The binder covers a patch of the DUF1877 family protein from Actinomycetes made mostly of strands and their adjoining loops, where aromatic and aliphatic side chains lie among charged residues and accessible backbone groups. It is a helical minibinder of 67 residues, and it meets this surface mainly through its second and fourth helices. The structures and binding effects described here are model predictions, so experiments could show something different.

Target sequence: MSLLVHTYVRGASGTRYFLDDPDDNLAGFEKSRTKLWGSQAARDLGARFFPQLAASDLYVEPEDARAFLAECDLLGDHLAELGEHSGYGADYVQARLANIREAAVRAVDVGGGVIVW

Starting binder sequence: EEWIRELFILLGGKLSEEDLRHLAEKAESRYGIPPEKFVALVKENASKFKGMTRNQILSAIYNLMEQ

In silico complex, binder last:
């Protein structure tokens, strides 16, 4: 079972609507919540959004989208370390993080947010 | 499971069986919707999904579960 990532916008009623993202929107195995995104390695790097996945789904509101994108870039600078620590390898981490980062880029572009679930 | 395959066929393959397992797991764990009610929810709304993309269907089901 794998996490999914989406870019969303809020409609007039406050309802979240997912944008048409690429069909490949996998954000890692369920165990990546603790082994990768909420790992001690990610926390030691200073991540604040990704570790929320260890205990809940992640909801990044529009006002936080730029900070979240910066956090994606922070983790992206340490793929080898994260790959080794998680046991998934750098290529896996790169692919899953790229999907999340692209969702964050779209969120910034449209004034929307990101959901990982 | 048989209901996963049934829903996969019903939705014209626009959601993979893995997508459907993901949604069903979230329906139960996050929203307290048991599998039989999840299946009914999707079936009752399937006509609304005609012409939608995968992400539009996921968004619609997400919002149905939020209600």
């Amino acid at each position: 079972m794998s996490l999914l990532v989406h870019t969303y916008v809020r409609g007039a009623s406050g309802t979240r609507y997912f944008l048409d993202d690429p069909d490949d929107n996998l954000a890692g195995f369920e165990k990546s919540r603790t082994k990768l995104w909420g790992s001690q390695a990610a926390r030691d790097l200073g991540a604040r959004f990704f570790p929320q996945l260890a205990a809940s789904d992640l909801y990044v509101e529009p006002e936080d989208a730029r900070a979240f994108l910066a956090e994606c870039d922070l983790l992206g600078d340490h793929l080898a370390e994260l790959g080794e620590h998680s046991g998934y390898g750098a290529d896996y981490v790169q692919a899953r993080l790229a999907n999340i980062r692209e969702a964050a880029v779209r969120a910034v572009d449209v004034g929307g947010g990101v959901i990982v679930w | 499971e048989e209901w996963i395959r049934e829903l996969f066929i019903l939705l014209g393959g626009k959601l993979s069986e893995e997508d459907l397992r993901h949604l069903a797991e979230k329906a139960e764990s996050r929203y307290g919707i048991p599998p039989e009610k999840f299946v009914a929810l999707v079936k009752e709304n399937a006509s609304k999904f005609k012409g939608m993309t995968r992400n539009q269907i996921l968004s619609a089901i997400y919002n149905l579960m939020e209600q």

Each variant is built on the template, the best design so far, and compared with it. Mutations are always in the binder, and target residues are identified as such.

## Variant 1: H22->V, N55->Y, M65->W

H22, on helix 2, lies against target L4 and W117 and hydrogen bonds to the backbone of target S2 and W117. On helix 4, N55 bonds to the backbone of target L19 and D21, while M65 touches target W117. Scoring the three mutations suggests poorer binding, and the model cannot place the variant reliably. Lost backbone hydrogen bonds could be responsible, but the effects cannot be separated.

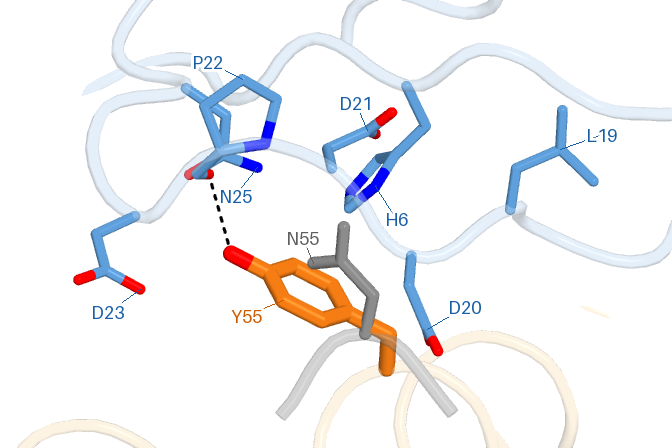
N55->Y beside target L19, D20 and D21, with the old side chain in gray, the new one in orange and target residues in blue. In every panel, a dashed line is a polar contact in that particular model; the description keeps to bonds found in a majority of the models.

## Variant 2: N55->K

Here only the amide that bonds to the backbone of target L19 and D21 is replaced. Under N55->K, predicted binding is worse, with no dependable pose. Lysine might seem suited to this acidic loop, but it probably cannot reproduce the geometry of a short amide that both donates and accepts hydrogen bonds.

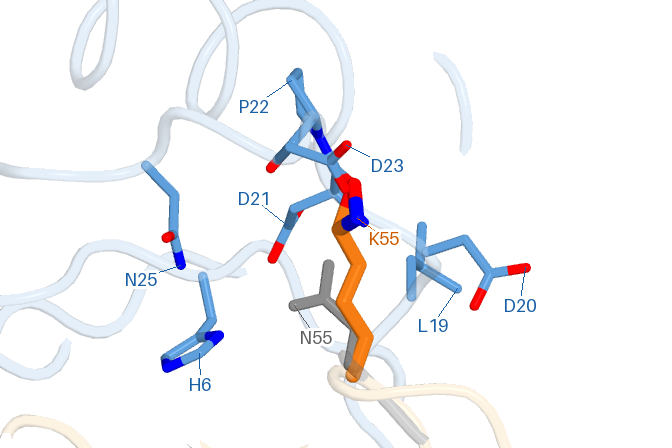
N55->K beside the target loop from L19 to N25.

## Variant 3: D19->L, A60->M

Consider D19->L, where the helix 2 aspartate grazes target L4, together with A60->M, at a helix 4 position with no lasting target contact. The pair is predicted to hurt binding. The binder's placement becomes uncertain, and the sparse original contacts do not explain why.

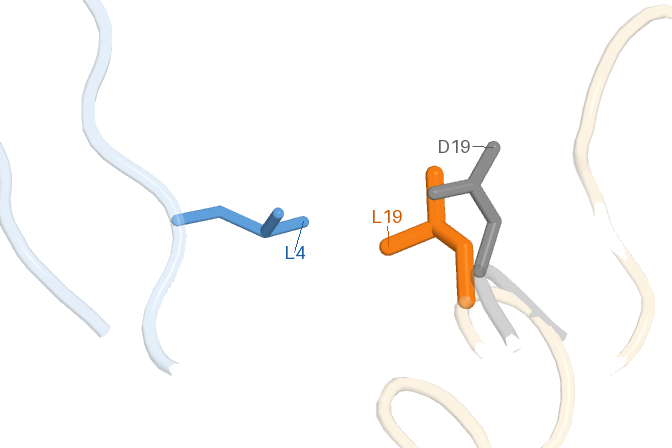
D19->L near target L4, with the variant laid onto the earlier design's pose.

## Variant 4: R21->W, R30->M, Y62->F

On helix 2, R21 touches target M1, and R30 forms a salt bridge with target D57 and a hydrogen bond with target Y59. On helix 4, Y62 bonds to target R16 and rests against target F18, I115 and W117. The calculation suggests poorer binding and gives no trustworthy pose. Removing the charge of R30 and the hydroxyl of Y62 may cost polar contacts, though the added tryptophan could also matter.

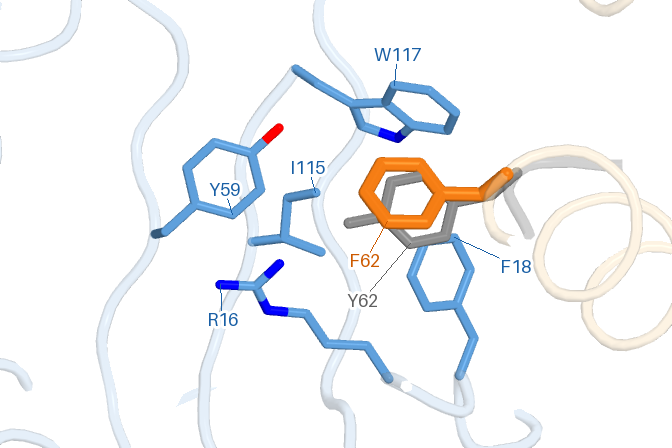
Y62->F among target R16, F18, Y59, I115 and W117.

## Variant 5: E17->K, E18->Y

Both glutamates sit early in helix 2, where E17 makes no sustained contact and E18 brushes target M1 and S2. With these mutations, modelled binding is better, and both enter the template. Y18 rests on target M1, K17 stays unengaged, and N55 loses its bond to the backbone of target L19. The gain could come from the ring's packing, the reduced negative charge, or both.

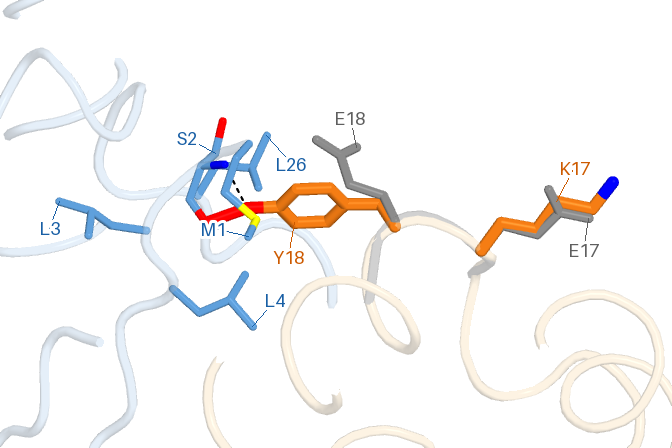
E18->Y and E17->K with target M1, S2, L3, L4 and L26.

## Variant 6: L58->F, N63->S

Take L58->F and N63->S, both on helix 4. L58 lies against target F18, while N63 touches target T15 and hydrogen bonds to the backbone of target R16. Together they are expected to hurt binding, and no reliable pose emerges. Serine may be too short to keep the backbone bond, although this variant alone cannot assign the blame.

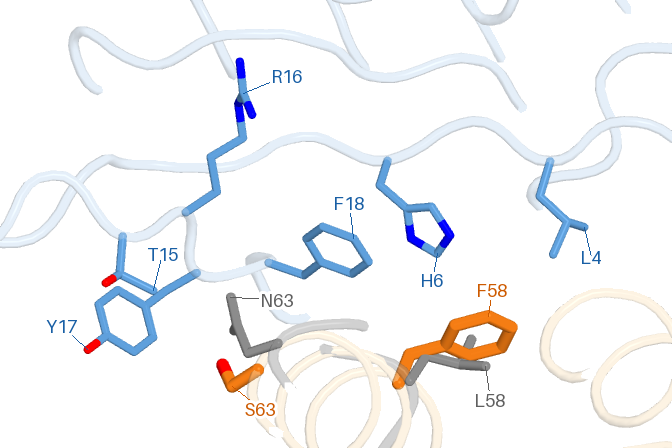
L58->F and N63->S with target L4, H6 and the strand from T15 to F18.

## Variant 7: E2->A, L58->F

The leucine against target F18 again becomes phenylalanine, now alongside a mutation of E2, a helix 1 residue with no steady partner on the target. Scoring suggests better binding, and this becomes the template. F58 reaches target L4, H6 and W117 as well as F18. Y62 gains packing against target R16, while M65 leaves target W117. The larger ring plausibly fills this hydrophobic patch better, which points toward N63->S as the earlier liability, though no variant isolates either mutation.

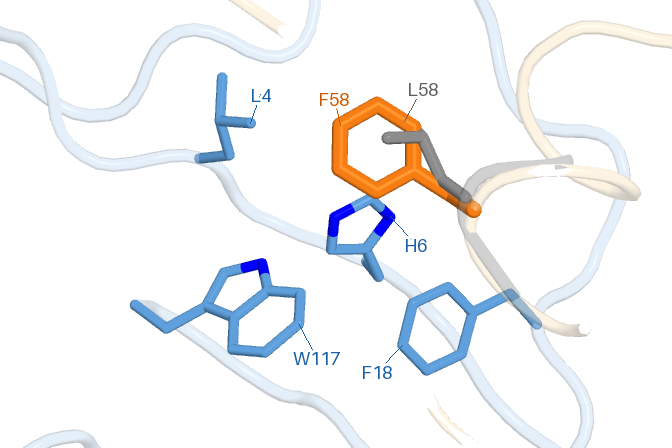
L58->F among target L4, H6, F18 and W117.

## Variant 8: Y18->R

In the current template, Y18 no longer holds a persistent target contact. Under Y18->R, predicted binding is far worse. The arginine lies against target L26. Meanwhile R54 loses its bond to the backbone of target D23, and N55 switches its backbone bond from target D21 to L19. Such distant changes suggest that the binder shifts as a whole, but they do not clearly explain so large a loss.

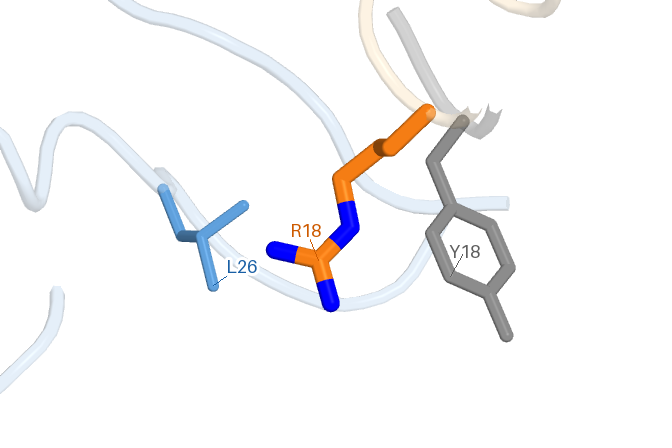
Y18->R beside target L26.

## Variant 9: K26->L

Now take K26->L, on helix 2. The lysine lies against target W117 and forms a salt bridge with target D57, though it sits near the like charge of target R33. The mutation is predicted to hurt binding badly, leaving the pose unresolved. Any relief from repulsion seems to be outweighed by losing the salt bridge.

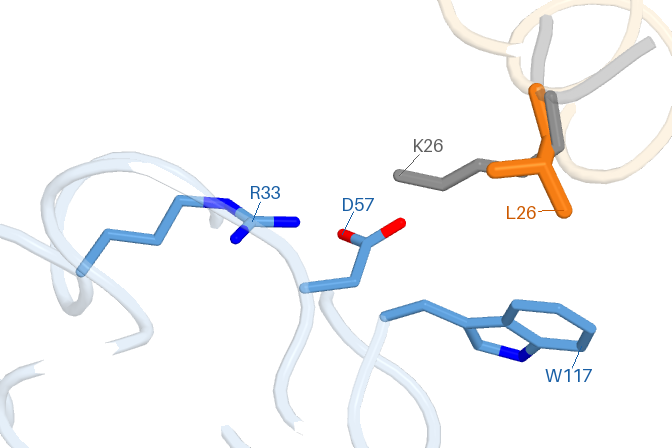
K26->L with target R33, D57 and W117.

## Variant 10: K26->Y

The same lysine, between target D57 and W117, now becomes aromatic. The calculation suggests much poorer binding, again without a credible placement. Tyrosine can pack and hydrogen bond, but it apparently cannot stand in for a flexible chain with a positive tip.

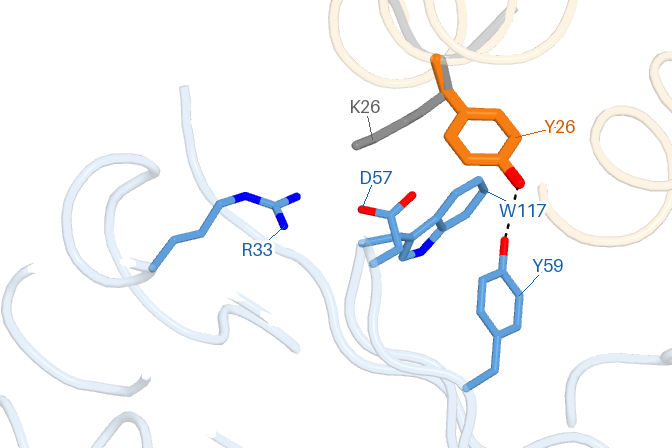
K26->Y with target R33, D57, Y59 and W117.

## Variant 11: L23->K, Y31->W, R54->K

On helix 2, L23 rests on target W117 and Y31 has no regular contact. On helix 4, R54 hydrogen bonds to target N25 and the backbone of target D23. With all three mutated, computed binding is far worse and the pose is uncertain. Placing a charge in the hydrophobic contact with target W117 is one plausible cost, and losing arginine's hydrogen bonding geometry is another.

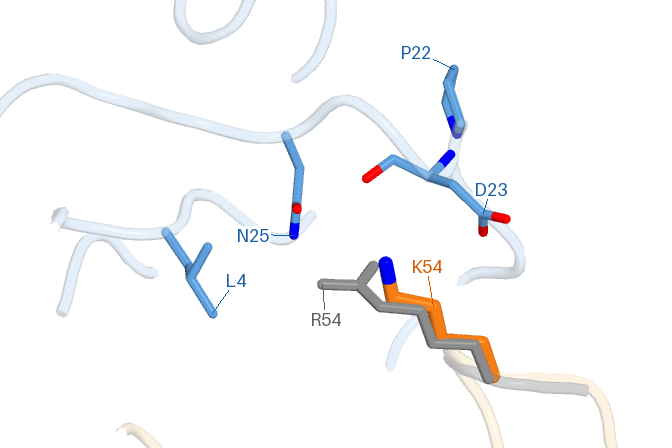
R54->K near target P22, D23 and N25, with the variant superposed on the earlier design's pose.

## Variant 12: I4->V, L10->A, D19->L

Consider shortening I4 and L10 on helix 1 while making D19 a leucine. None of the three consistently touches the target in the template. The combination is predicted to help binding and is carried forward. L19 only grazes target L4, but its neighbour Y18 now contacts target M1 and L4 and bonds to the backbone of target S2. T53 lets go of target D20, and R54 loses its bond to the backbone of target D23.

Helix 2 may be seated better. However, D19->L also appeared in variant 3, which fared worse, so the gain cannot simply be credited to it.

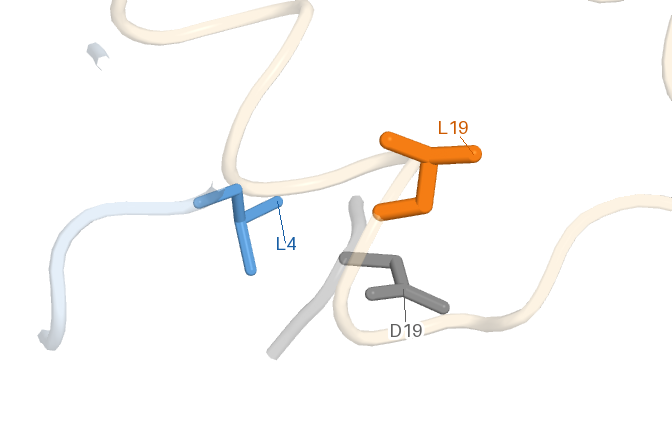
D19->L beside target L4.

## Variant 13: R30->F, R54->N, N63->L

In this template R30 touches and bonds to target Y59, R54 pairs with target D21, and N63 meets target T15 and the backbone of target R16. Scoring these mutations suggests far poorer binding, with no well-defined pose. Polar contacts at separate parts of the interface are probably lost together, and neither phenylalanine nor leucine can supply a side-chain hydrogen bond.

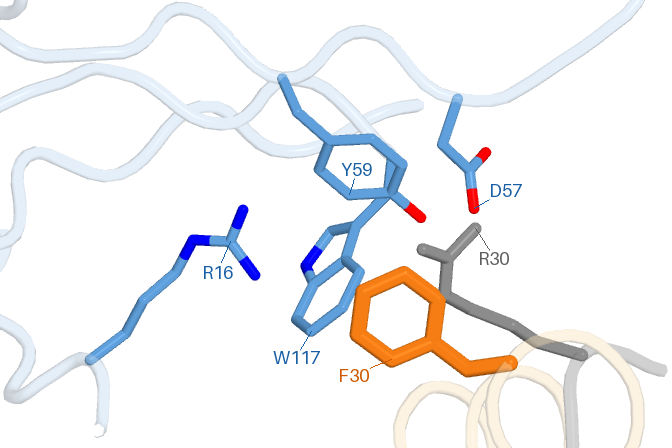
R30->F with target R16, D57, Y59 and W117.

## Variant 14: Y31->F

Y31 now makes glancing contact with target Y59. Under Y31->F, modelled binding is better, and the mutation joins the template. F31 itself only brushes target W117. Y62, however, gives up target R16 to pack against and hydrogen bond with target Y59, and N55 loses its packing on target L19. Removing the hydroxyl may therefore act indirectly, letting the nearby rings settle together more favorably.

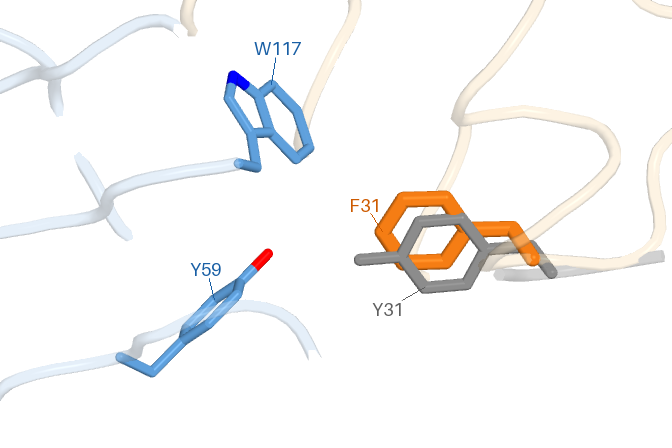
Y31->F with target Y59 and W117.

## Variant 15: K26->A, R30->H, E66->R

These mutations concern charged pairs: K26 and R30 both form salt bridges with target D57, and E66, on helix 4, forms one with target R16. Together they are expected to hurt binding severely, and the binder cannot be placed with confidence. The likely cost is electrostatic, since alanine and a mostly neutral histidine offer target D57 little, while R66 would face another arginine.

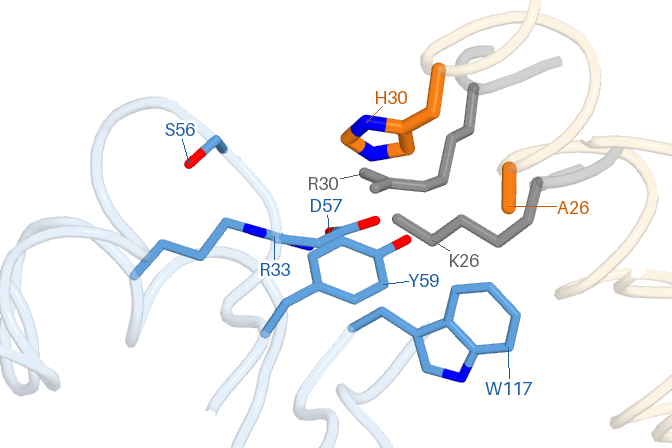
R30->H and K26->A with target R33, D57, Y59 and W117.

## Variant 16: H22->Y, K26->L, R30->L

These positions follow one face of helix 2. H22 touches target L4 and W117 and bonds to the latter's backbone, while K26 and R30 pair with target D57. The calculation suggests much poorer binding and yields no convincing pose. A more hydrophobic face presumably leaves target D57 without a counter-charge. K26->L was already very costly alone, so we learn little about the other two mutations.

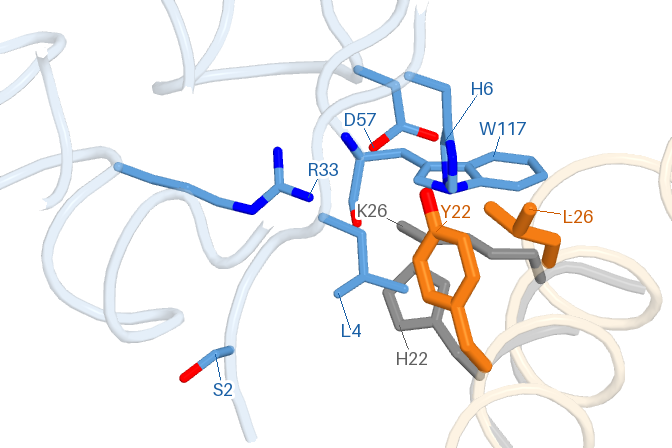
H22->Y and K26->L near target L4, D57 and W117, with the variant laid onto the earlier design's pose.

## Variant 17: R54->Y, Y62->V

R54 forms a salt bridge with target D21, and Y62 sits against target F18, Y59 and W117, hydrogen bonding to that tyrosine. With both replaced, predicted binding is far worse. Y54 touches target D20 and keeps a hydrogen bond to target D21 in place of the charge pair. V62 still reaches target F18 and W117, but not target Y59. Both sites appear to trade down, and either could account for the loss.

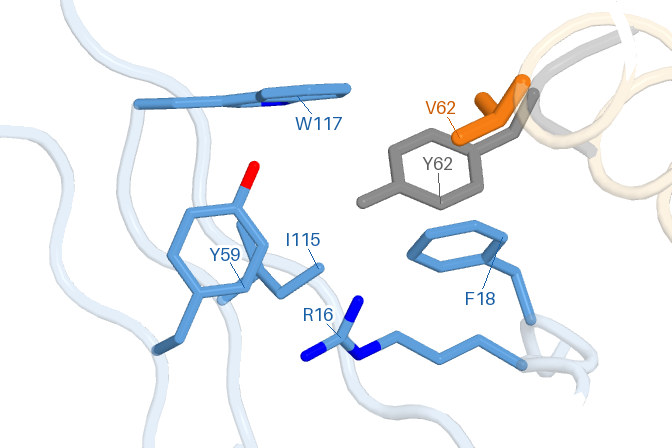
Y62->V among target R16, F18, Y59, I115 and W117.

## Variant 18: K26->R, F31->V

Take K26->R, which keeps the positive charge that pairs with target D57, and F31->V, which removes a ring skimming target W117. The pair is predicted to hurt binding greatly. R26 pairs with target E30 instead of D57 and bonds to the backbone of target W117, still lying against that residue. R30 loses target Y59 and approaches the like charge of target R33.

Y62 also stops packing against target Y59, and new contacts of Y62 with target R16 and M65 with target W117 evidently do not compensate. Charge alone may be insufficient at position 26, although the smaller residue at 31 could also drive the rearrangement.

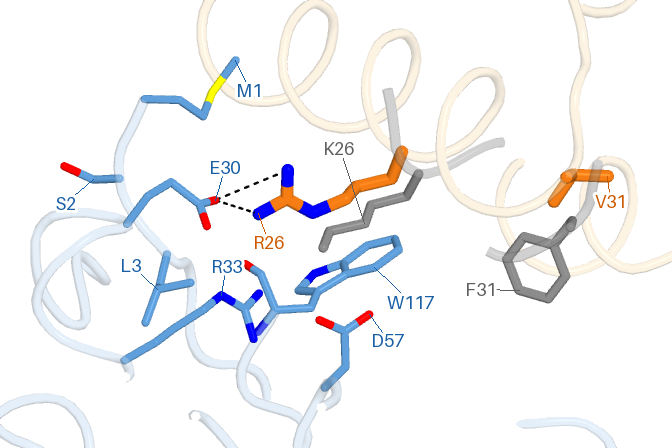
K26->R and F31->V with target E30, R33, D57 and W117.

## Variant 19: I9->K

I9, on helix 1, has no lasting contact with the target. Scoring I9->K suggests essentially unchanged binding, and the template is kept. The lysine finds no partner either, which fits a position away from the interface.

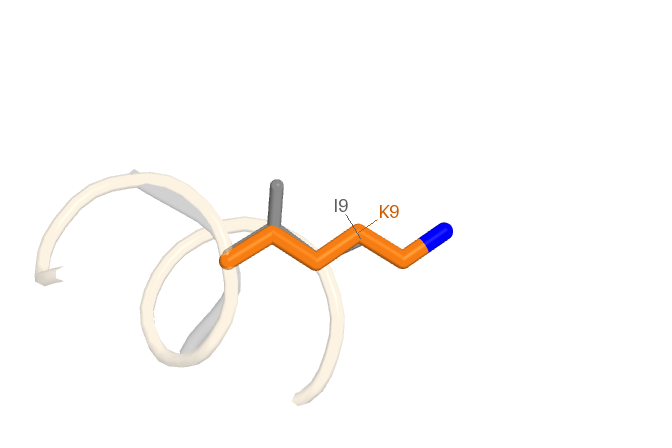
I9->K, with no target residue close enough to be drawn.

## The resulting design

The best design overall is variant 14, which carries E2->A, I4->V, L10->A, E17->K, E18->Y, D19->L, Y31->F and L58->F. Its predicted binding is far better than that of the starting design, and its interface is modelled with confidence.

Final binder sequence: EAWVRELFIALGGKLSKYLLRHLAEKAESRFGIPPEKFVALVKENASKFKGMTRNQIFSAIYNLMEQ

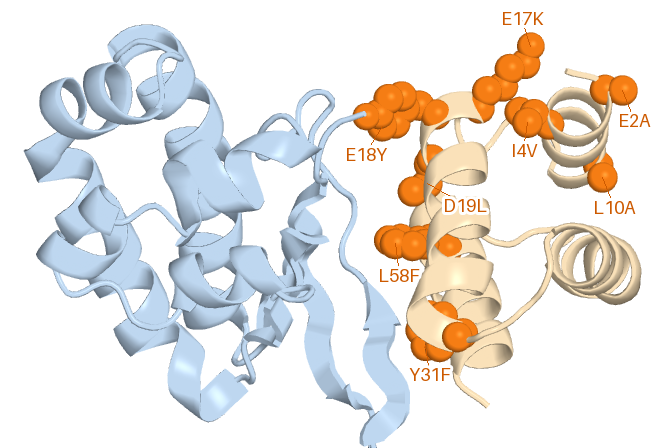
The whole final complex, with the target in pale blue, the binder in pale orange and side chains that differ from the start as orange spheres.

The predictions favor a binder that covers target F18 and W117 with aromatic and aliphatic side chains. F58 and Y62 span both, with Y62 also bonding to target Y59, while H22 and L23 meet target W117 from helix 2. Nearby, phenylalanine is preferred to tyrosine at position 31. At position 18, tyrosine, which touches target L4 and the backbone of target S2, is strongly preferred to arginine.

Around this center, the predictions favor specific polar partners. K26 and R30 pair with target D57, R54 with target D21, and E66 with target R16. Short polar side chains engage the backbone, N55 and S59 at target F18 and N63 at target R16. The case is most direct for K26 and N55, which were mutated alone, while the others rest on modelled contacts or combined mutations. The changes to avoid are replacing the partners of target D57 with uncharged side chains, lengthening N55 to lysine and, less certainly, shrinking the rings at binder positions 31 and 62.